# Substitutions in a nanobody directed at a sea cucumber thioesterase

The target was putative acyl-coenzyme A thioesterase 13-like from *Stichopus japonicus*.

Target sequence: MLKLISVHPSKACYEFEIRQEFLTPYSQVQSGLLITVIDAVTFGAASTLFGAEVHGVSLEMSVKRLKDLPVGQKIYITAQATRASPKFFDCSAEFKDEDGILLARGDQMVYLLPPISSQTTKGTSGSILPSKL

Starting nanobody, numbered sequentially: QVQLQESGGGLVQAGGSLRLSCAASGSISSNDAMGWYRQAPGKQRELVAHSLSGGRTNYADSVKGRFTISRDNAKNTVYLQMNSLKPEDTAVYYCNAILLRGFRPPIFYWGQGTQVTVSS

Here is the predicted structure of the unmutated complex.
Amino acid sequence: MLKLISVHPSKACYEFEIRQEFLTPYSQVQSGLLITVIDAVTFGAASTLFGAEVHGVSLEMSVKRLKDLPVGQKIYITAQATRASPKFFDCSAEFKDEDGILLARGDQMVYLLPPISSQTTKGTSGSILPSKL
Amino acid sequence: QVQLQESGGGLVQAGGSLRLSCAASGSISSNDAMGWYRQAPGKQRELVAHSLSGGRTNYADSVKGRFTISRDNAKNTVYLQMNSLKPEDTAVYYCNAILLRGFRPPIFYWGQGTQVTVSS
Repeated sequence: MLKLISVHPSKACYEFEIRQEFLTPYSQVQSGLLITVIDAVTFGAASTLFGAEVHGVSLEMSVKRLKDLPVGQKIYITAQATRASPKFFDCSAEFKDEDGILLARGDQMVYLLPPISSQTTKGTSGSILPSKL
Repeated sequence: QVQLQESGGGLVQAGGSLRLSCAASGSISSNDAMGWYRQAPGKQRELVAHSLSGGRTNYADSVKGRFTISRDNAKNTVYLQMNSLKPEDTAVYYCNAILLRGFRPPIFYWGQGTQVTVSS
């Protein structure tokens, strides 16, 4: 499960624990889960920069697995987002064990979309969920 | 769905103090983040402080040592004690909640804002 443990502009840190049901028959964390987590935490980091939910399209995503992700141990994810241009931002997420050893890294490039009109009304509480294809 | 209601804004002289409150209603847990952003006229909204899981707190550098965030989980209420106020602190202060949803992007909720004006 993900726990949010720090929030800074364009940066968020999470605590994460791998559970047995996340594994393949070969005792490896499913790559689809890693990609899903990378997407969630990097959009979260970008949202801290804007002070609003980011609405965008992931143009490119990648994941590098460097070491096994241990079941039942705390994993720390540092997600960062950098504004590359008015319409693009680059995101990264680093997965480290309790000793600070890098286990995996994800990256994505996001194209920003206009806010959904119902989420842009002044003074209204709400969120803009990212669009994905 | 979460609704946030701020209170405690107003006019104060430089060097003075104010305490903001924000009460949350709806489905929010002690592990969800609650905090404050602010927006001065003509500027982008900026992070001020958050109360996070496990009693962790984060502050913007510009307010460290002057502002203190605290949270009463029984009341789902977050407080911002603002001391040694400066004219540069003049802004609309927005309560914010960040809700985690499993492996989906977090949802951000906002209050209506409360005006804080610091006169010299």

All structures and binding effects described here came from computation rather than experiment.

## Leu100Ala and Pro105Leu

Combining Leu100Ala and Pro105Leu in the binder's CDR3 produced a large predicted loss. Leu100 had rested against target Lys3 and Leu4, and Pro105 against target Ala40 and Phe43. The variant could not be placed reliably, and neither substitution could be blamed individually.

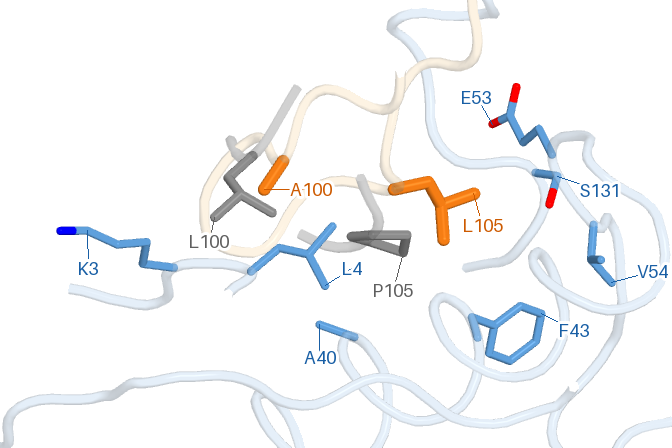
Leu100Ala and Pro105Leu near target Lys3, Leu4, Ala40 and Phe43, with old side chains gray, new ones orange and target residues blue. Here and below, any dashes link polar atoms that lie close in one sampled model; some don't hold up in repeat predictions, and the text doesn't count them.

## Phe108Asn

Phe108Asn, also in CDR3, gave a predicted loss. The ring had covered Ser47 and Thr48 on a target helix, whereas asparagine hydrogen-bonded to Ser47 in a shifted pose. A small polar group apparently could not replace broad packing.

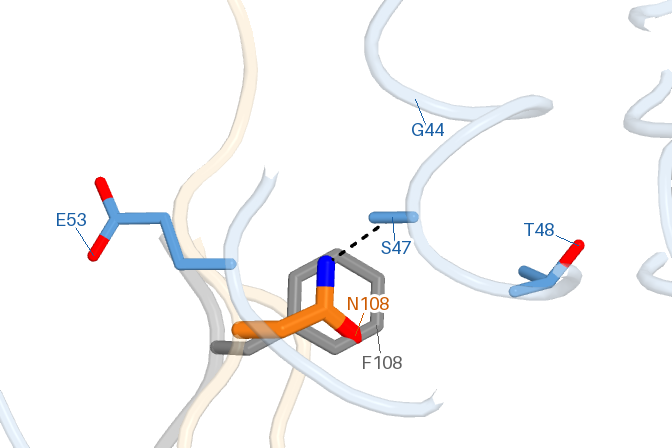
Phe108Asn beside target Ser47 and Thr48.

## Leu52Tyr and Ile107Val

Leu52Tyr in CDR2 and Ile107Val in CDR3 brought a predicted gain and entered the working design. Tyrosine preserved packing along target strand residues Leu4, Ile5 and Ser6 and added a hydrogen bond to the Val7 backbone. Binder position 107 made little contact before or after, so tyrosine seemed the likelier contributor. As the pose shifted, binder Leu100 reached target Leu2 and Tyr14, while binder Ser53 and Asn58 lost hydrogen bonds to the strand.

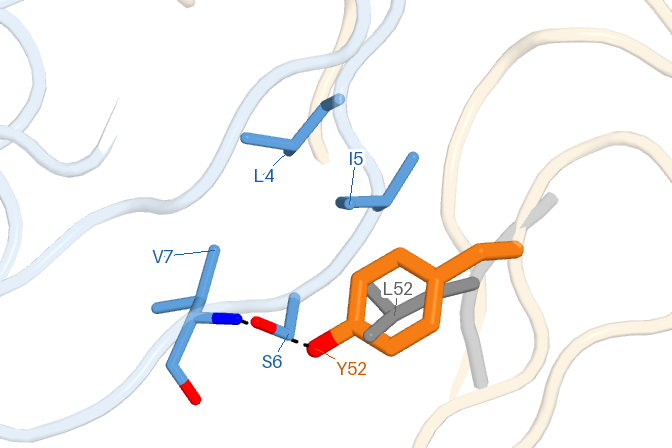
Leu52Tyr alongside target Leu4, Ile5, Ser6 and Val7.

## Arg56Ile, Phe103Tyr and Pro105Leu

A large predicted loss followed Arg56Ile, Phe103Tyr and Pro105Leu. Arg56 in CDR2 had formed a salt bridge with target Glu15, which isoleucine cannot make. In CDR3, Phe103 had occupied a mostly hydrophobic target patch including Leu2, Phe16, Leu33 and Val37, while Pro105 met target Phe43. No dependable pose emerged to explain the result.

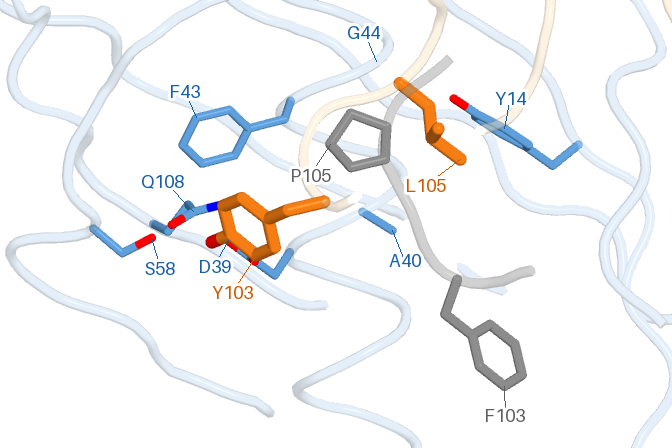
Phe103Tyr and Pro105Leu, overlaid on the earlier pose, near target Asp39, Ala40 and Phe43.

## Phe103Val and Phe108Val

Phe103Val with Phe108Val caused a large predicted loss. The rings had engaged the hydrophobic patch and target Ser47, Thr48, Gly51 and Ala52, respectively. Valine may have been too short for either surface, although the variant's placement was uncertain.

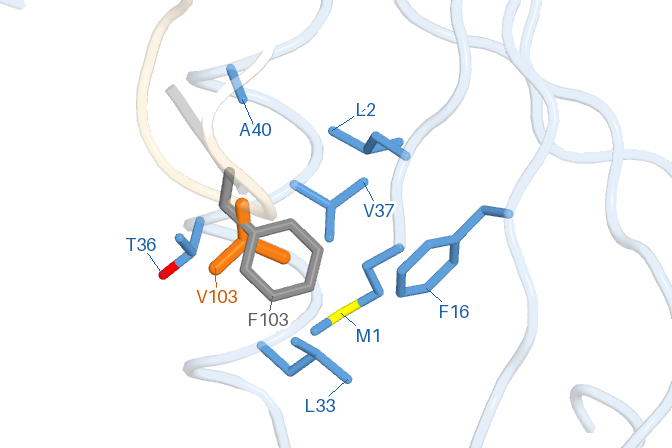
Phe103Val with target Leu2, Phe16, Leu33 and Val37.

## Leu100Thr, Phe103Tyr and Phe108Thr

The variant carrying Leu100Thr, Phe103Tyr and Phe108Thr showed a large predicted loss. Each substitution put a hydroxyl where a nonpolar side chain had met the target. Burying unpaired polar groups is costly, but without a trustworthy pose this explanation remained tentative.

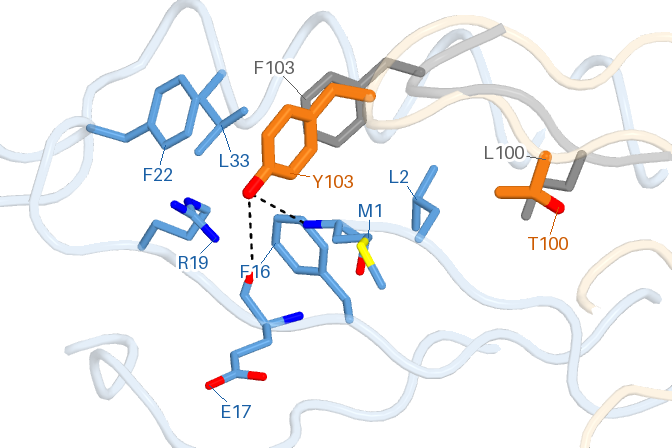
Phe103Tyr and Leu100Thr near target Leu2, Phe16, Phe22 and Leu33.

## Arg56Gly, Leu100Tyr and Phe108Ile

Together, Arg56Gly, Leu100Tyr and Phe108Ile led to a large predicted loss. The nanobody adopted a different pose, without the salt bridge from position 56. Tyr100 met target Val7 and Thr48 instead of Leu2, Lys3, Leu4 and Tyr14, and Ile108 retained only target Ala52. The new shapes seemed poorly suited to the previous arrangement.

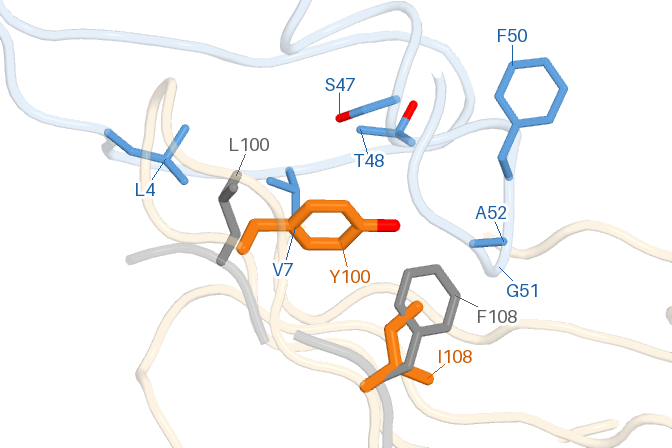
Leu100Tyr and Phe108Ile near target Val7, Thr48 and Ala52, with the earlier binder overlaid on the variant's pose.

## Pro105Arg

Pro105Arg yielded a predicted gain and was carried forward. Arginine kept proline's contact with target Phe43 while adding a salt bridge to Asp39 and a hydrogen bond to the Gly56 backbone. Its long aliphatic stem and charged tip plausibly suited a helix presenting both an aromatic ring and a carboxylate. Elsewhere, binder Asn58 recovered its hydrogen bond to target Val7, although binder Phe108 lost some packing.

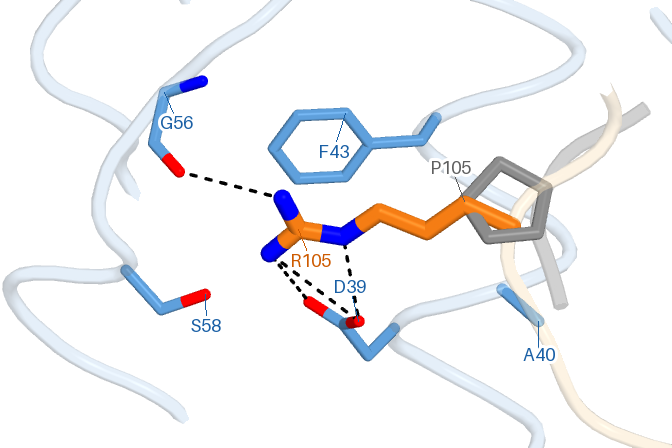
Pro105Arg with target Asp39, Phe43 and Gly56.

## Tyr52Phe, Phe103Leu and Pro106Ser

For Tyr52Phe, Phe103Leu and Pro106Ser, the result was a predicted loss. In a shifted pose, Phe52 still lay along the target strand but lacked the hydroxyl to bond with it. Leu103 reached only target Thr36, and Ser106 merely grazed the surface where proline had contacted target Ala40 and Gly44. Any of these changes could have contributed.

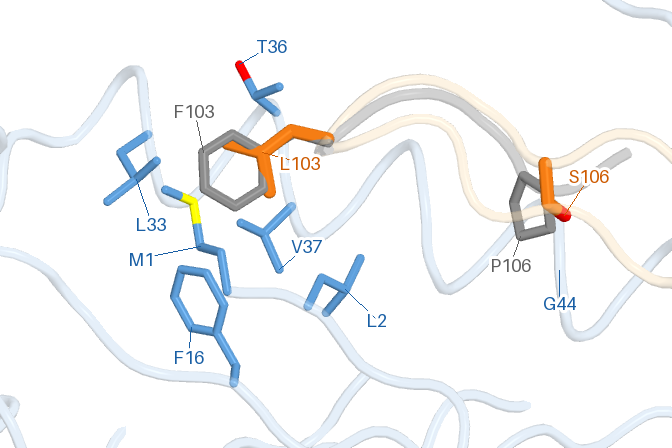
Phe103Leu and Pro106Ser near target Phe16, Leu33, Thr36 and Gly44.

## Tyr52Val and Pro106Tyr

Pairing Tyr52Val with Pro106Tyr incurred a large predicted loss. Valine gave up target Ser6 and the hydrogen bond to Val7. Tyr106 lay against the target helix and hydrogen-bonded to target Tyr14 and the Ala40 backbone, but the pose moved, separating binder Ile98 from target Leu4 and binder Leu100 from target Leu2. The added bonds apparently did not offset the poorer fit along the strand.

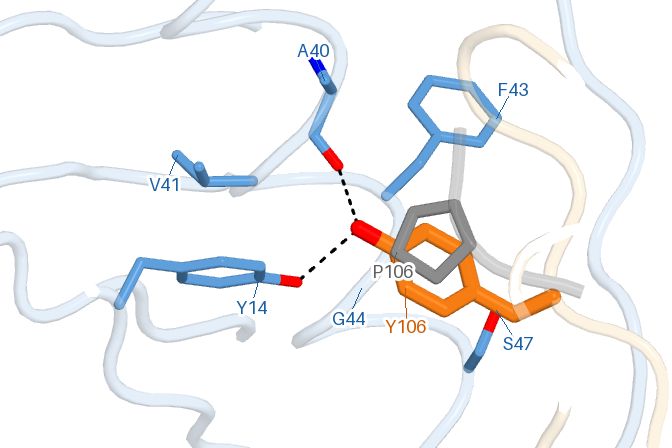
Pro106Tyr among target Tyr14, Ala40, Phe43, Gly44 and Ser47.

## Phe103Arg, Arg104His and Arg105Ile

Phe103Arg, Arg104His and Arg105Ile resulted in a large predicted loss. Binder Arg104 had scarcely met the target, so the likelier causes were a charge introduced at the hydrophobic patch and removal of the salt bridge to target Asp39. The modelled complex was too uncertain to confirm either.

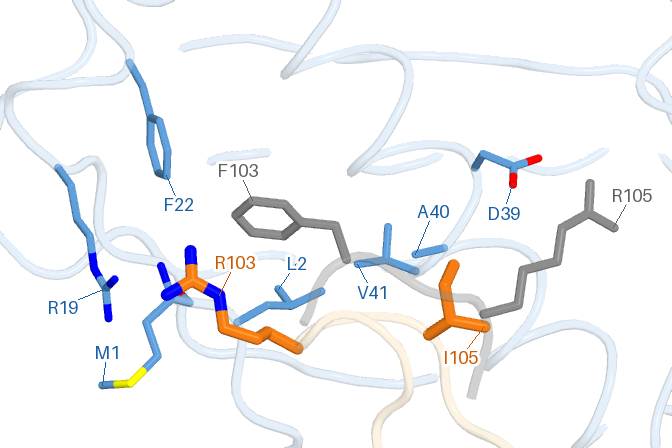
Phe103Arg and Arg105Ile, overlaid on the earlier pose, near target Leu2, Phe22 and Asp39.

## Pro106Leu, Val107Ile and Phe108Trp

A predicted gain accompanied Pro106Leu, Val107Ile and Phe108Trp, and all joined the working design. Leu106 kept target Gly44 and exchanged Ala40 for Leu4 and Tyr14, spanning helix and strands. Trp108 retained target Ser47 and Thr48, extended to Gly51 and Ala52, and hydrogen-bonded to Ser47. It thus combined phenylalanine's packing with the polar contact seen for asparagine. The restored Ile107 made no persistent contact, suggesting that the benefit came from one or both of its neighbours.

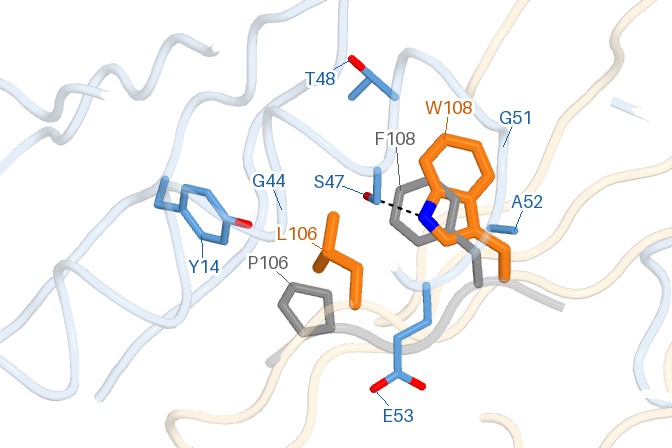
Pro106Leu and Phe108Trp with target Tyr14, Gly44, Ser47, Thr48 and Ala52.

## Tyr52Arg, Phe103Ile and Leu106Phe

Introducing Tyr52Arg, Phe103Ile and Leu106Phe gave a large predicted loss. Arg52 contacted only target Leu4, and Ile103 only target Thr36. Phe106 kept leucine's partners and added target Ser47, but in the shifted pose binder Leu100 left target Lys3 and Leu4. Reduced coverage of the strand and hydrophobic patch probably outweighed the additions, which included a salt bridge from binder Arg104 to target Asp39.

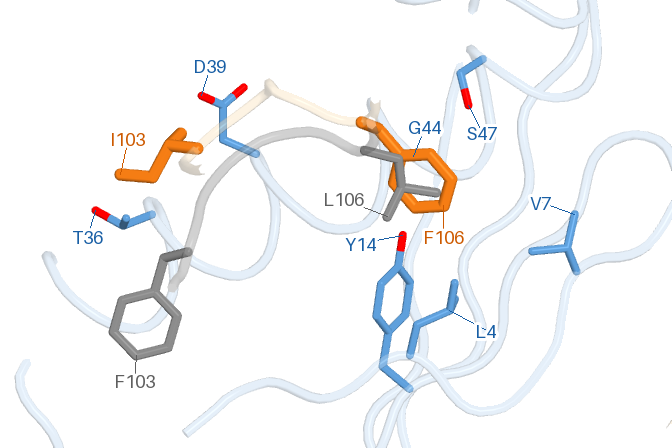
Phe103Ile and Leu106Phe near target Leu4, Tyr14, Thr36 and Gly44.

## Ile98Ser and Arg105Pro

With Ile98Ser and Arg105Pro, the predicted loss was large. Ile98 in CDR3 had contacted target Leu4 and Val7, and Arg105 had paired with target Asp39. The variant had no reliable pose. Because earlier designs had accommodated Pro105, losing the nonpolar side chain at 98 may also have mattered.

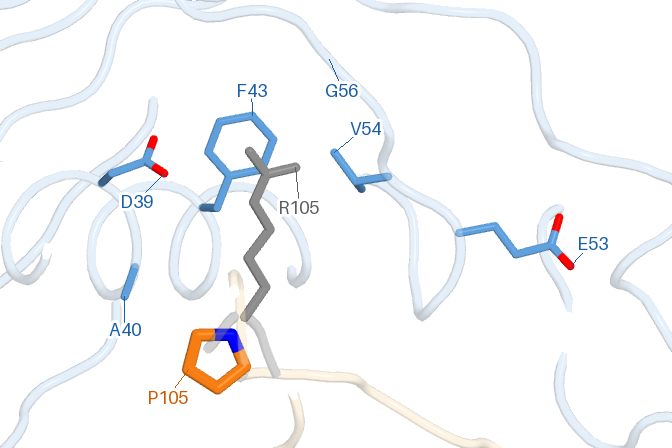
Arg105Pro beside target Asp39, Ala40 and Phe43.

## Leu100Glu and Phe103Tyr

Leu100Glu and Phe103Tyr together registered a predicted loss. Glutamate kept target Leu4 but lost Leu2, Lys3 and Tyr14. Tyr103 hydrogen-bonded to the backbone of target Met1 and remained on the hydrophobic patch, though without reaching Phe16. Added polarity seemed a poor exchange for this packing.

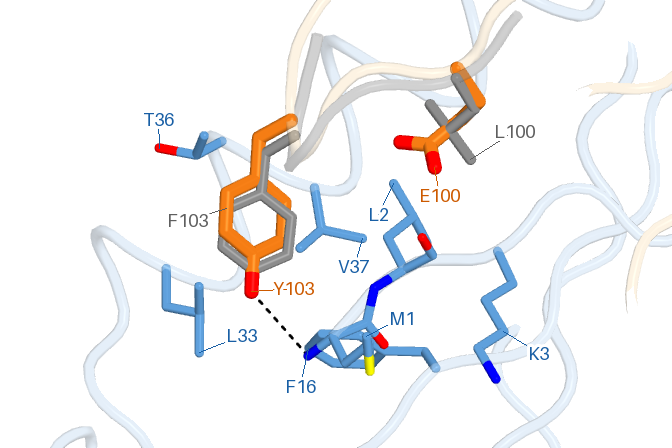
Leu100Glu and Phe103Tyr with target Met1, Leu2, Lys3 and Phe16.

## Phe103Asn, Leu106Pro and Tyr109Lys

The combination of Phe103Asn, Leu106Pro and Tyr109Lys produced a predicted loss. The pose shifted, with Asn103 retaining only target Val37 and Pro106 meeting target Phe43 and Gly44 but neither Leu4 nor Tyr14. Lys109 in CDR3 lost tyrosine's contact with target Ser125. Thinner packing across the loop was the probable cause.

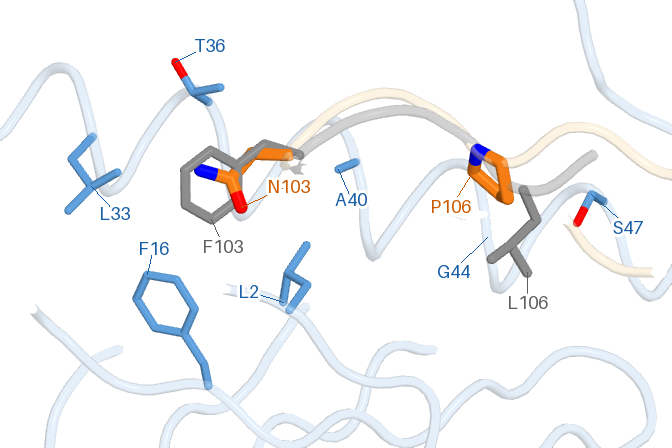
Phe103Asn and Leu106Pro near target Leu2, Phe16, Leu33 and Gly44.

## The resulting design and the target's preferences

The best design combined Leu52Tyr, Pro105Arg, Pro106Leu and Phe108Trp. It showed a large predicted gain over the starting nanobody, and its interface was modelled with confidence.

Final sequence: QVQLQESGGGLVQAGGSLRLSCAASGSISSNDAMGWYRQAPGKQRELVAHSYSGGRTNYADSVKGRFTISRDNAKNTVYLQMNSLKPEDTAVYYCNAILLRGFRRLIWYWGQGTQVTVSS

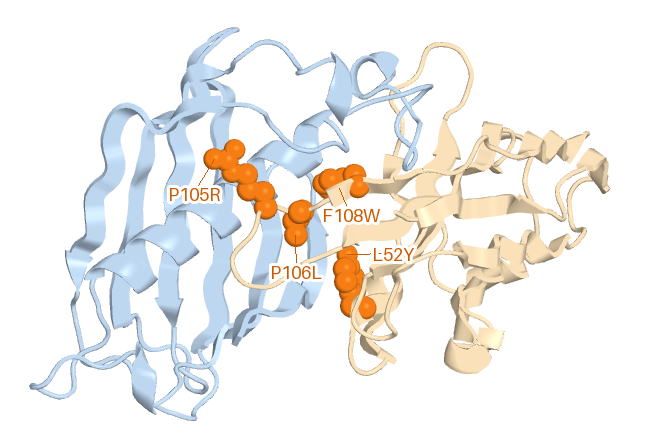
The whole final complex, with the target pale blue, the binder pale orange and side chains differing from the start as orange spheres.

The predictions favored a largely hydrophobic CDR3 spanning the target's strands and helical surface. Binder Ile98 and Leu100 covered the region around target Leu4, and Leu106 linked it to the helix. Phe103 occupied the patch formed by target Leu2, Phe16, Leu33 and Val37. Every variant replacing Ile98, Leu100 or Phe103 fared worse, although none was changed alone.

Polar groups were favored where they supplemented packing: tyrosine at binder position 52 for the target Val7 backbone, arginine at 105 for target Asp39, and tryptophan at 108 for target Ser47. Only the arginine's benefit was isolated. The predictions argued against smaller or more polar residues at 98, 100 and 103, against tyrosine at 100, and against removing the hydroxyl at 52 or the aromatic surface at 108. New hydrogen bonds did not rescue variants that gave up this underlying fit.